The target was a DUF4279 domain-containing protein from Chitinophaga caseinilytica, possibly just one domain of it: MDKVSIALKYSKFSDSIEDISNELVLVPTDSNVKGERYSLKSHDGRIEKQYQYNYWEYRFVIETDVWIQTIANSFVDEVVEPRKEQLKRIASNGQLEFFISAELYGMANPGFHFEKETIALLAYIGAEIDIDLYNFTAKG

The starting binder was this nanobody: QVQLQESGGGLVQAGGSLRLSCVASGRNASKDVMVWFRQAPGKERKFVAAILGDKTRYAESVKGRFTISRDNAKNTVHLQMNSLKPEDTAVYYCHSQSFLELAEYWGKGTQVTVSS

The site combined a target strand carrying Tyr58, Phe60 and Ile62, a loop around Val66, and a helical stretch from Thr70 to Val79. At the start, the nanobody engaged it through CDR3. Its Phe99 lay against the target's Phe60, Ile71, Ser74, Phe75 and Glu78, and the backbones of its Phe99 and Leu100 hydrogen-bonded to target Tyr58.

Numbering here is sequential along each chain, with no antibody scheme. All structures and outcomes came from prediction, so real binding may differ.

We began with V33N in CDR1 and R57Y in CDR2, where neither original residue had a steady target contact. The variant ranked worse than the start. The nanobody sat differently, with Asn33 just grazing target Thr29 and Tyr57 finding no lasting partner, so the new pose seemed to offer little.

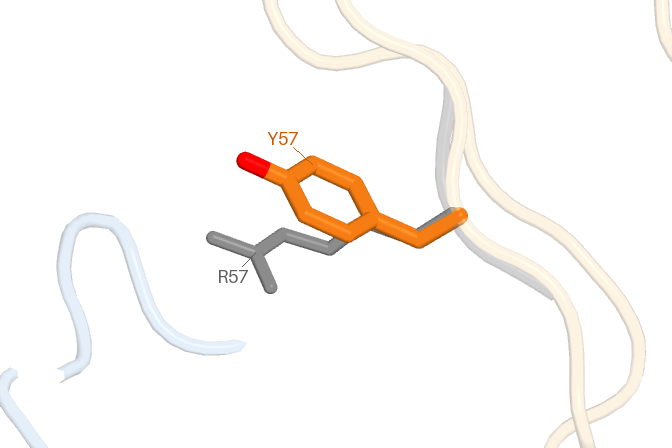
R57Y, with the old binder laid onto the new pose and no target residue near enough to draw; in the close-ups, old side chains are gray, new ones orange and target residues blue. In every panel, a dashed line is a polar contact in that particular model; the text goes by what most predictions agree on, which may be fewer bonds.

Next came Q97F and E104D, both in CDR3. Gln97 had rested on target Phe60, while Glu104 had no steady partner. Computed binding went up, and this became the current lead. Phe97 reached the target's Phe60, Ile62 and Ile71, and Asp104 met Ile62. The pose shifted, bringing the binder's Val35, Phe37 and Arg57 against target Val66, Asp65 and Thr70, respectively. An aromatic ring plausibly suited that nonpolar patch better than an amide, though the substitutions were not separated.

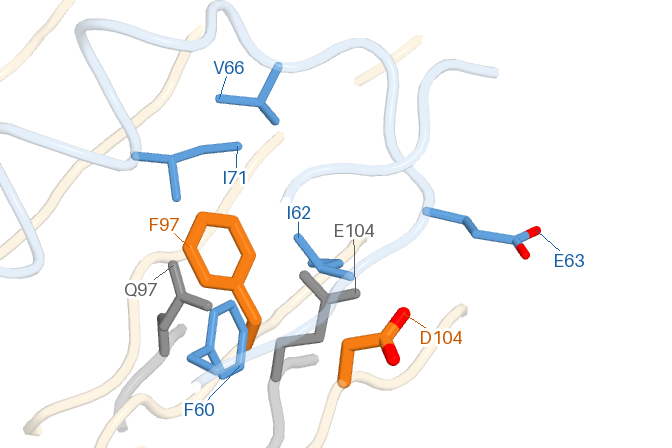
Q97F and E104D beside target Phe60, Ile62, Glu63, Val66 and Ile71.

V33E and A103S changed residues that only brushed the target, at Ser74 and Phe60 respectively. The predicted effect was strongly negative. No reliable pose emerged, and such faint original contacts did not explain the drop.

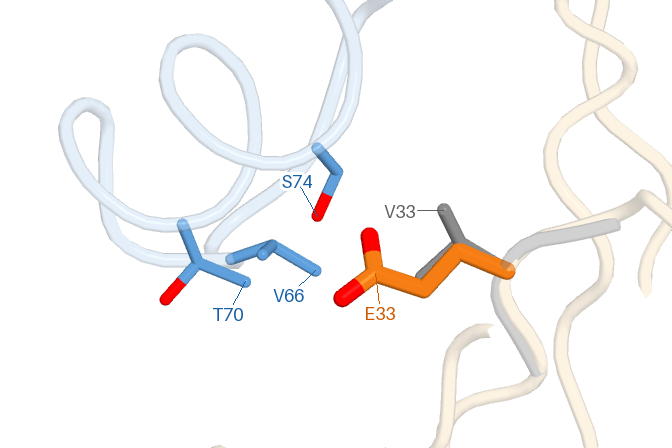
V33E, laid onto the earlier design's pose, with target Val66, Thr70 and Ser74.

Within CDR3, H95F was paired with D104T. His95 had lightly touched target Ile62, Thr64 and Val66, and Asp104 had leaned on Ile62. This variant ranked far worse. Both new side chains lay against Ile62, so the contacts gave no clear cause, although the larger ring at 95 may have fitted poorly.

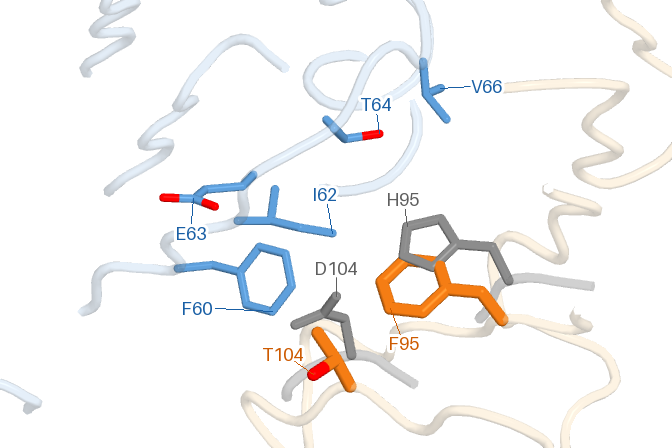
H95F and D104T with target Phe60, Ile62, Glu63, Thr64 and Val66.

Then came R57G with S98M. In the current lead, Arg57 lay on target Thr70, hydrogen-bonded to it and formed a salt bridge with target Glu115; Ser98 skimmed target Phe60. Computed binding went down. Gly57 only grazed the target's Trp67, and Met98 its Phe60 and Glu78. The binder's Lys55 also lost its salt bridge to target Asp77, and its Asp32 approached the like-charged target Glu78. Removing the side chain at 57 may have cost CDR2 its support on the helix.

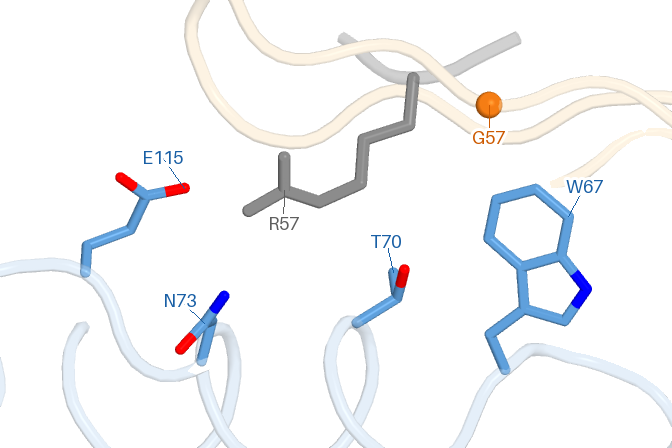
R57G with target Trp67, Thr70, Asn73 and Glu115.

R57Y and A103S were then combined, changing that same arginine and the alanine that brushed target Phe60. The ranking was about unchanged. Tyr57 still rested on target Thr70, without the hydrogen bond or salt bridge, and Ser103 behaved much like alanine. This suggested that covering Thr70 mattered more than carrying a charge.

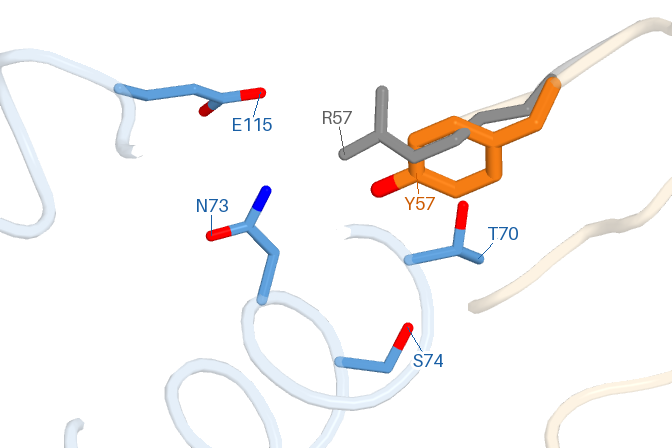
R57Y with target Thr70, Asn73, Ser74 and Glu115.

A59I and F99Y changed a CDR2 alanine with no steady contact and the phenylalanine lodged between target strand and helix, which now also touched target Val79. The predicted effect was neutral. Tyr99 kept the ring's contacts and added hydrogen bonds to target Ser74 and the backbone of Ile71, while Ile59 met target Trp67. However, the binder's Phe97 lost Ile71. The new bonds may only have repaid the cost of burying a hydroxyl.

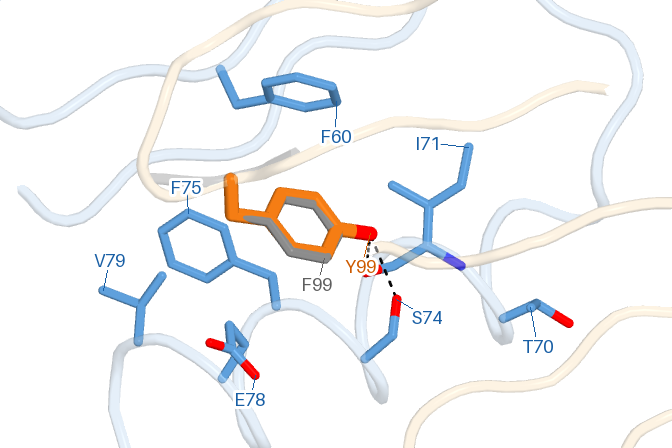
F99Y among target Phe60, Thr70, Ile71, Ser74, Phe75, Glu78 and Val79.

With L52S and L100E, two leucines became polar. Leu52 in CDR2 had lain against target Ser74, and Leu100 had made a backbone hydrogen bond to target Tyr58. Computed binding hardly moved. Ser52 hydrogen-bonded to target Glu78, Glu100 barely reached Tyr58, and framework Glu44 met target Met107. Gains and losses perhaps cancelled.

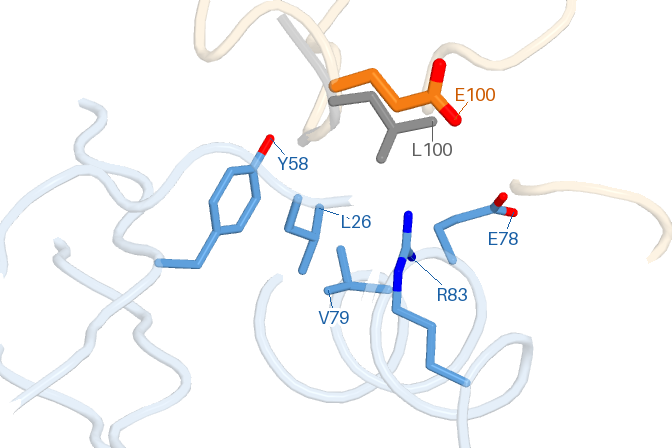
L100E with target Leu26, Tyr58, Glu78, Val79 and Arg83.

R57Y returned alongside L102A, replacing the arginine on target Thr70 and Glu115 and a CDR3 leucine that covered target Tyr58 and Phe60. The ranking fell steeply, and no dependable pose was found. Since Tyr57 had been tolerated on this same lead, the likelier cause was alanine being too short to cover those aromatic rings.

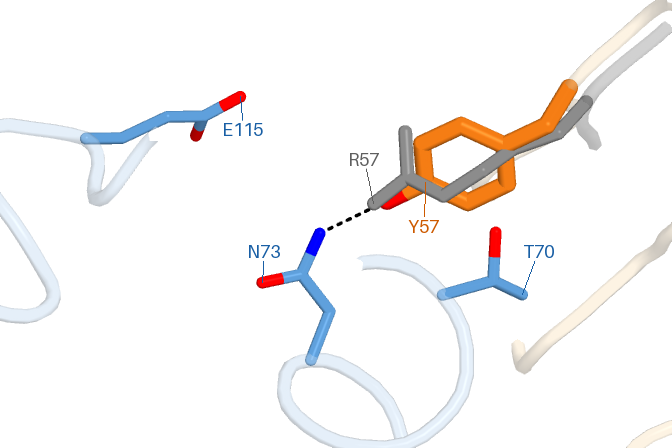
R57Y with target Thr70, Asn73 and Glu115.

V35N and L100T altered the CDR1 valine resting on target Val66 and the leucine whose backbone bonded to target Tyr58. Here the predicted effect was heavily negative, and the binder could not be placed with confidence. Asparagine may have been too polar against Val66, or threonine, which branches near the backbone, may have distorted CDR3.

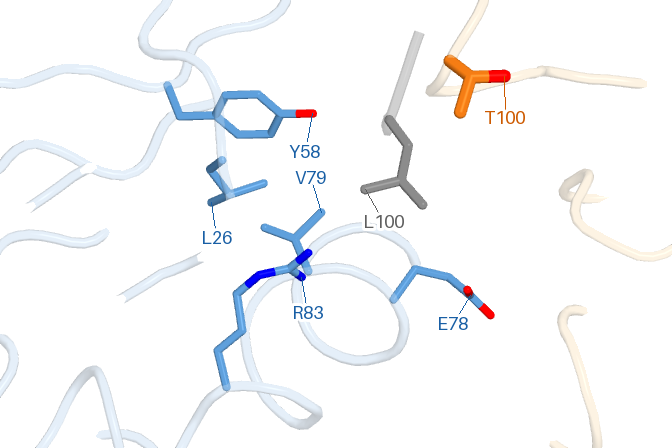
L100T with target Leu26, Tyr58, Glu78, Val79 and Arg83.

V33E was then paired with R57Y. Val33 had grazed target Ser74, and Arg57 had engaged target Thr70 and Glu115. This variant ranked better and became the current lead. Tyr57 lay on Thr70, while Glu33 sat near target Glu78, normally an unfavorable pairing. The binder's Phe37 moved from target Asp65 and Val66 to Met1, its Phe47 took up Val66, and its His95 settled on target Ile62. That repacking may have supplied the gain. Both substitutions had appeared in poorer variants, so their effects seemed to depend on context.

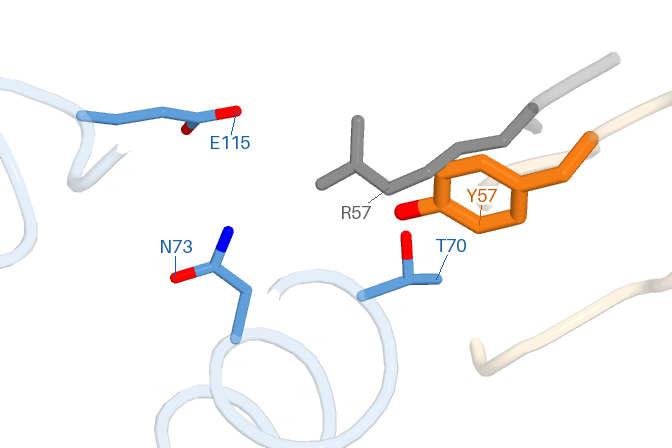
R57Y next to target Thr70, Asn73 and Glu115.

K55N and F99M came next. Lys55 in CDR2 had formed salt bridges with target Asp77 and Glu115, and Phe99 had filled the space between strand and helix. Computed binding dropped sharply. Asn55 held no steady contact. Met99 kept most of the ring's partners and added a backbone hydrogen bond to target Glu78, but no longer reached Val79. The binder's Phe37, Phe47 and Tyr57 also lost contacts. Losing either the charge or the rigid ring could have loosened the interface.

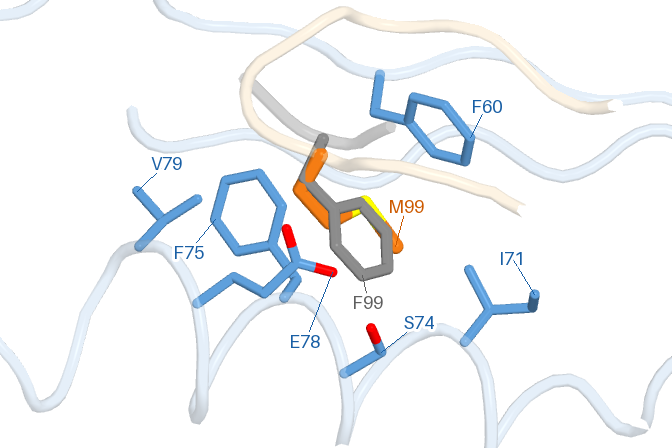
F99M among target Phe60, Ile71, Ser74, Phe75, Glu78 and Val79.

L52Y and L100I revisited the leucine on target Ser74 and the one bonded to target Tyr58. The variant ranked much worse. Tyr52 spread over target Thr70 and Ser74, and Ile100 kept the backbone bond, but the binder's Lys55 lost target Asp77. Tyrosine may have crowded CDR2; alternatively, isoleucine shared threonine's branching and might have strained the loop.

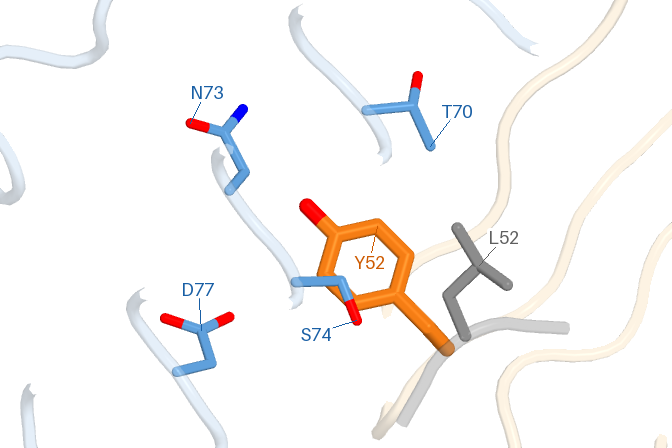
L52Y with target Thr70, Asn73, Ser74 and Asp77.

E33L and D104V replaced two acids, one near target Glu78 and the other on target Ile62. There was essentially no predicted effect. Leu33 lay on target Thr70 and Ser74, and Val104 stayed on Ile62. Meanwhile the binder's Asp32 approached Glu78, its Lys55 lost target Asp77, and its His95 lost Ile62, possibly offsetting the added nonpolar contact.

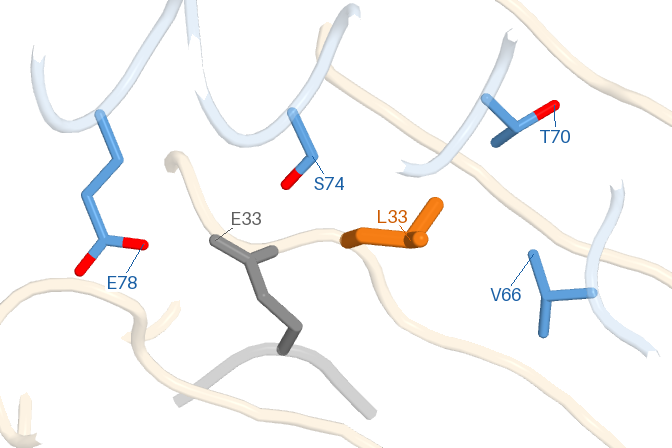
E33L with target Val66, Thr70, Ser74 and Glu78.

K31D and D32Y changed neighboring CDR1 residues, neither in steady contact with the target. Computed binding rose, making this the current lead. The new residues had no lasting contacts either, so the interface did not explain the gain. An indirect effect on loop shape was one possibility.

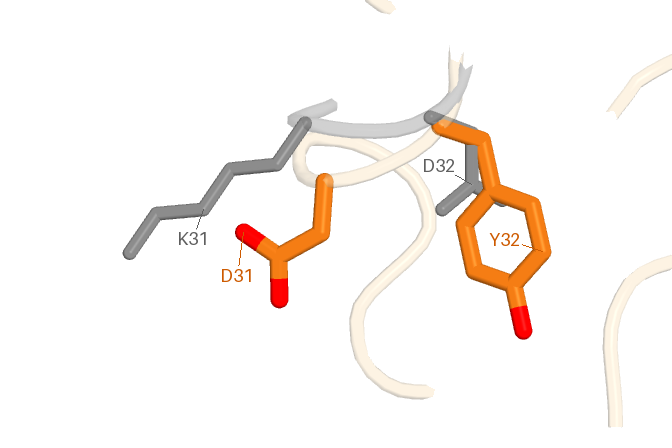
K31D and D32Y, with no target residue near enough to draw.

G53R and D104Y enlarged a CDR2 glycine that grazed target Glu78 and the aspartate on target Ile62. The predicted effect was negative. Arg53 lay against Glu78 and hydrogen-bonded to the backbone of target Asp77, while Tyr104 remained on Ile62. But framework Phe37 and Arg45 left target Met1, and the binder's His95 left Ile62. The added bulk may have displaced them.

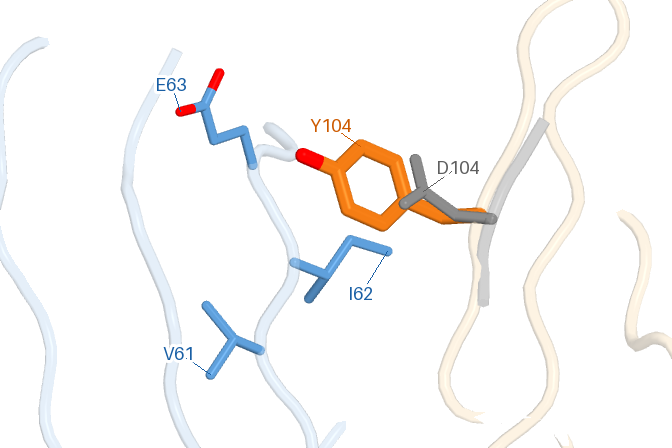
D104Y with target Val61, Ile62 and Glu63.

The best design overall therefore carried K31D, D32Y, V33E, R57Y, Q97F and E104D. It ranked far better than the start, with a moderately confident predicted interface.

Its sequence was: QVQLQESGGGLVQAGGSLRLSCVASGRNASDYEMVWFRQAPGKERKFVAAILGDKTYYAESVKGRFTISRDNAKNTVHLQMNSLKPEDTAVYYCHSFSFLELADYWGKGTQVTVSS

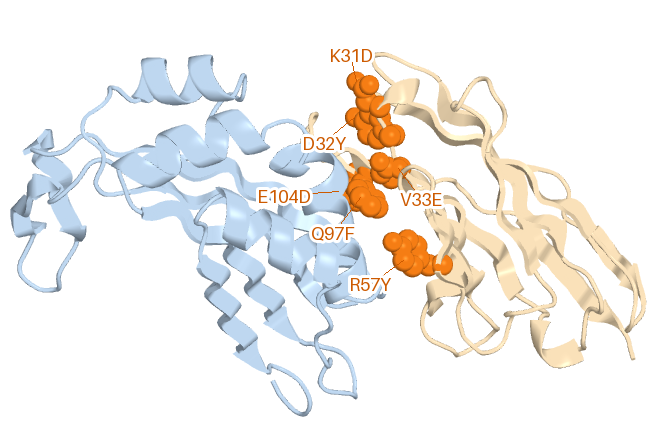
The whole final complex, with the target pale blue, the binder pale orange and side chains that differ from the start as orange spheres.

So what did this target want from a binder? Because substitutions came in pairs, these lessons remain inferences. The predictions favored a hydrophobic CDR3 over target Tyr58, Phe60, Ile62 and Ile71: phenylalanine at binder position 97, phenylalanine or tyrosine at 99, and leucine at 102, with backbone hydrogen bonds to Tyr58. Along the target helix, they favored a substantial side chain at 57 to cover Thr70, lysine at 55 near Asp77, and leucine or serine at 52. The binder's Val35 and Phe47 covered target Val66, while its Phe37, Arg45 and Trp106 met target Met1. Position 104 accepted aspartate or valine, and the choice at 33 depended on context.

The predictions argued against shrinking binder positions 57 or 102. More tentatively, they disfavored asparagine at 35 or 55, methionine at 99, branching near the backbone at 100, and extra bulk at 52, 53, 95 or 104. Above all, they favored keeping the central aromatic and nonpolar packing intact, since new contacts at its edges often brought no predicted gain.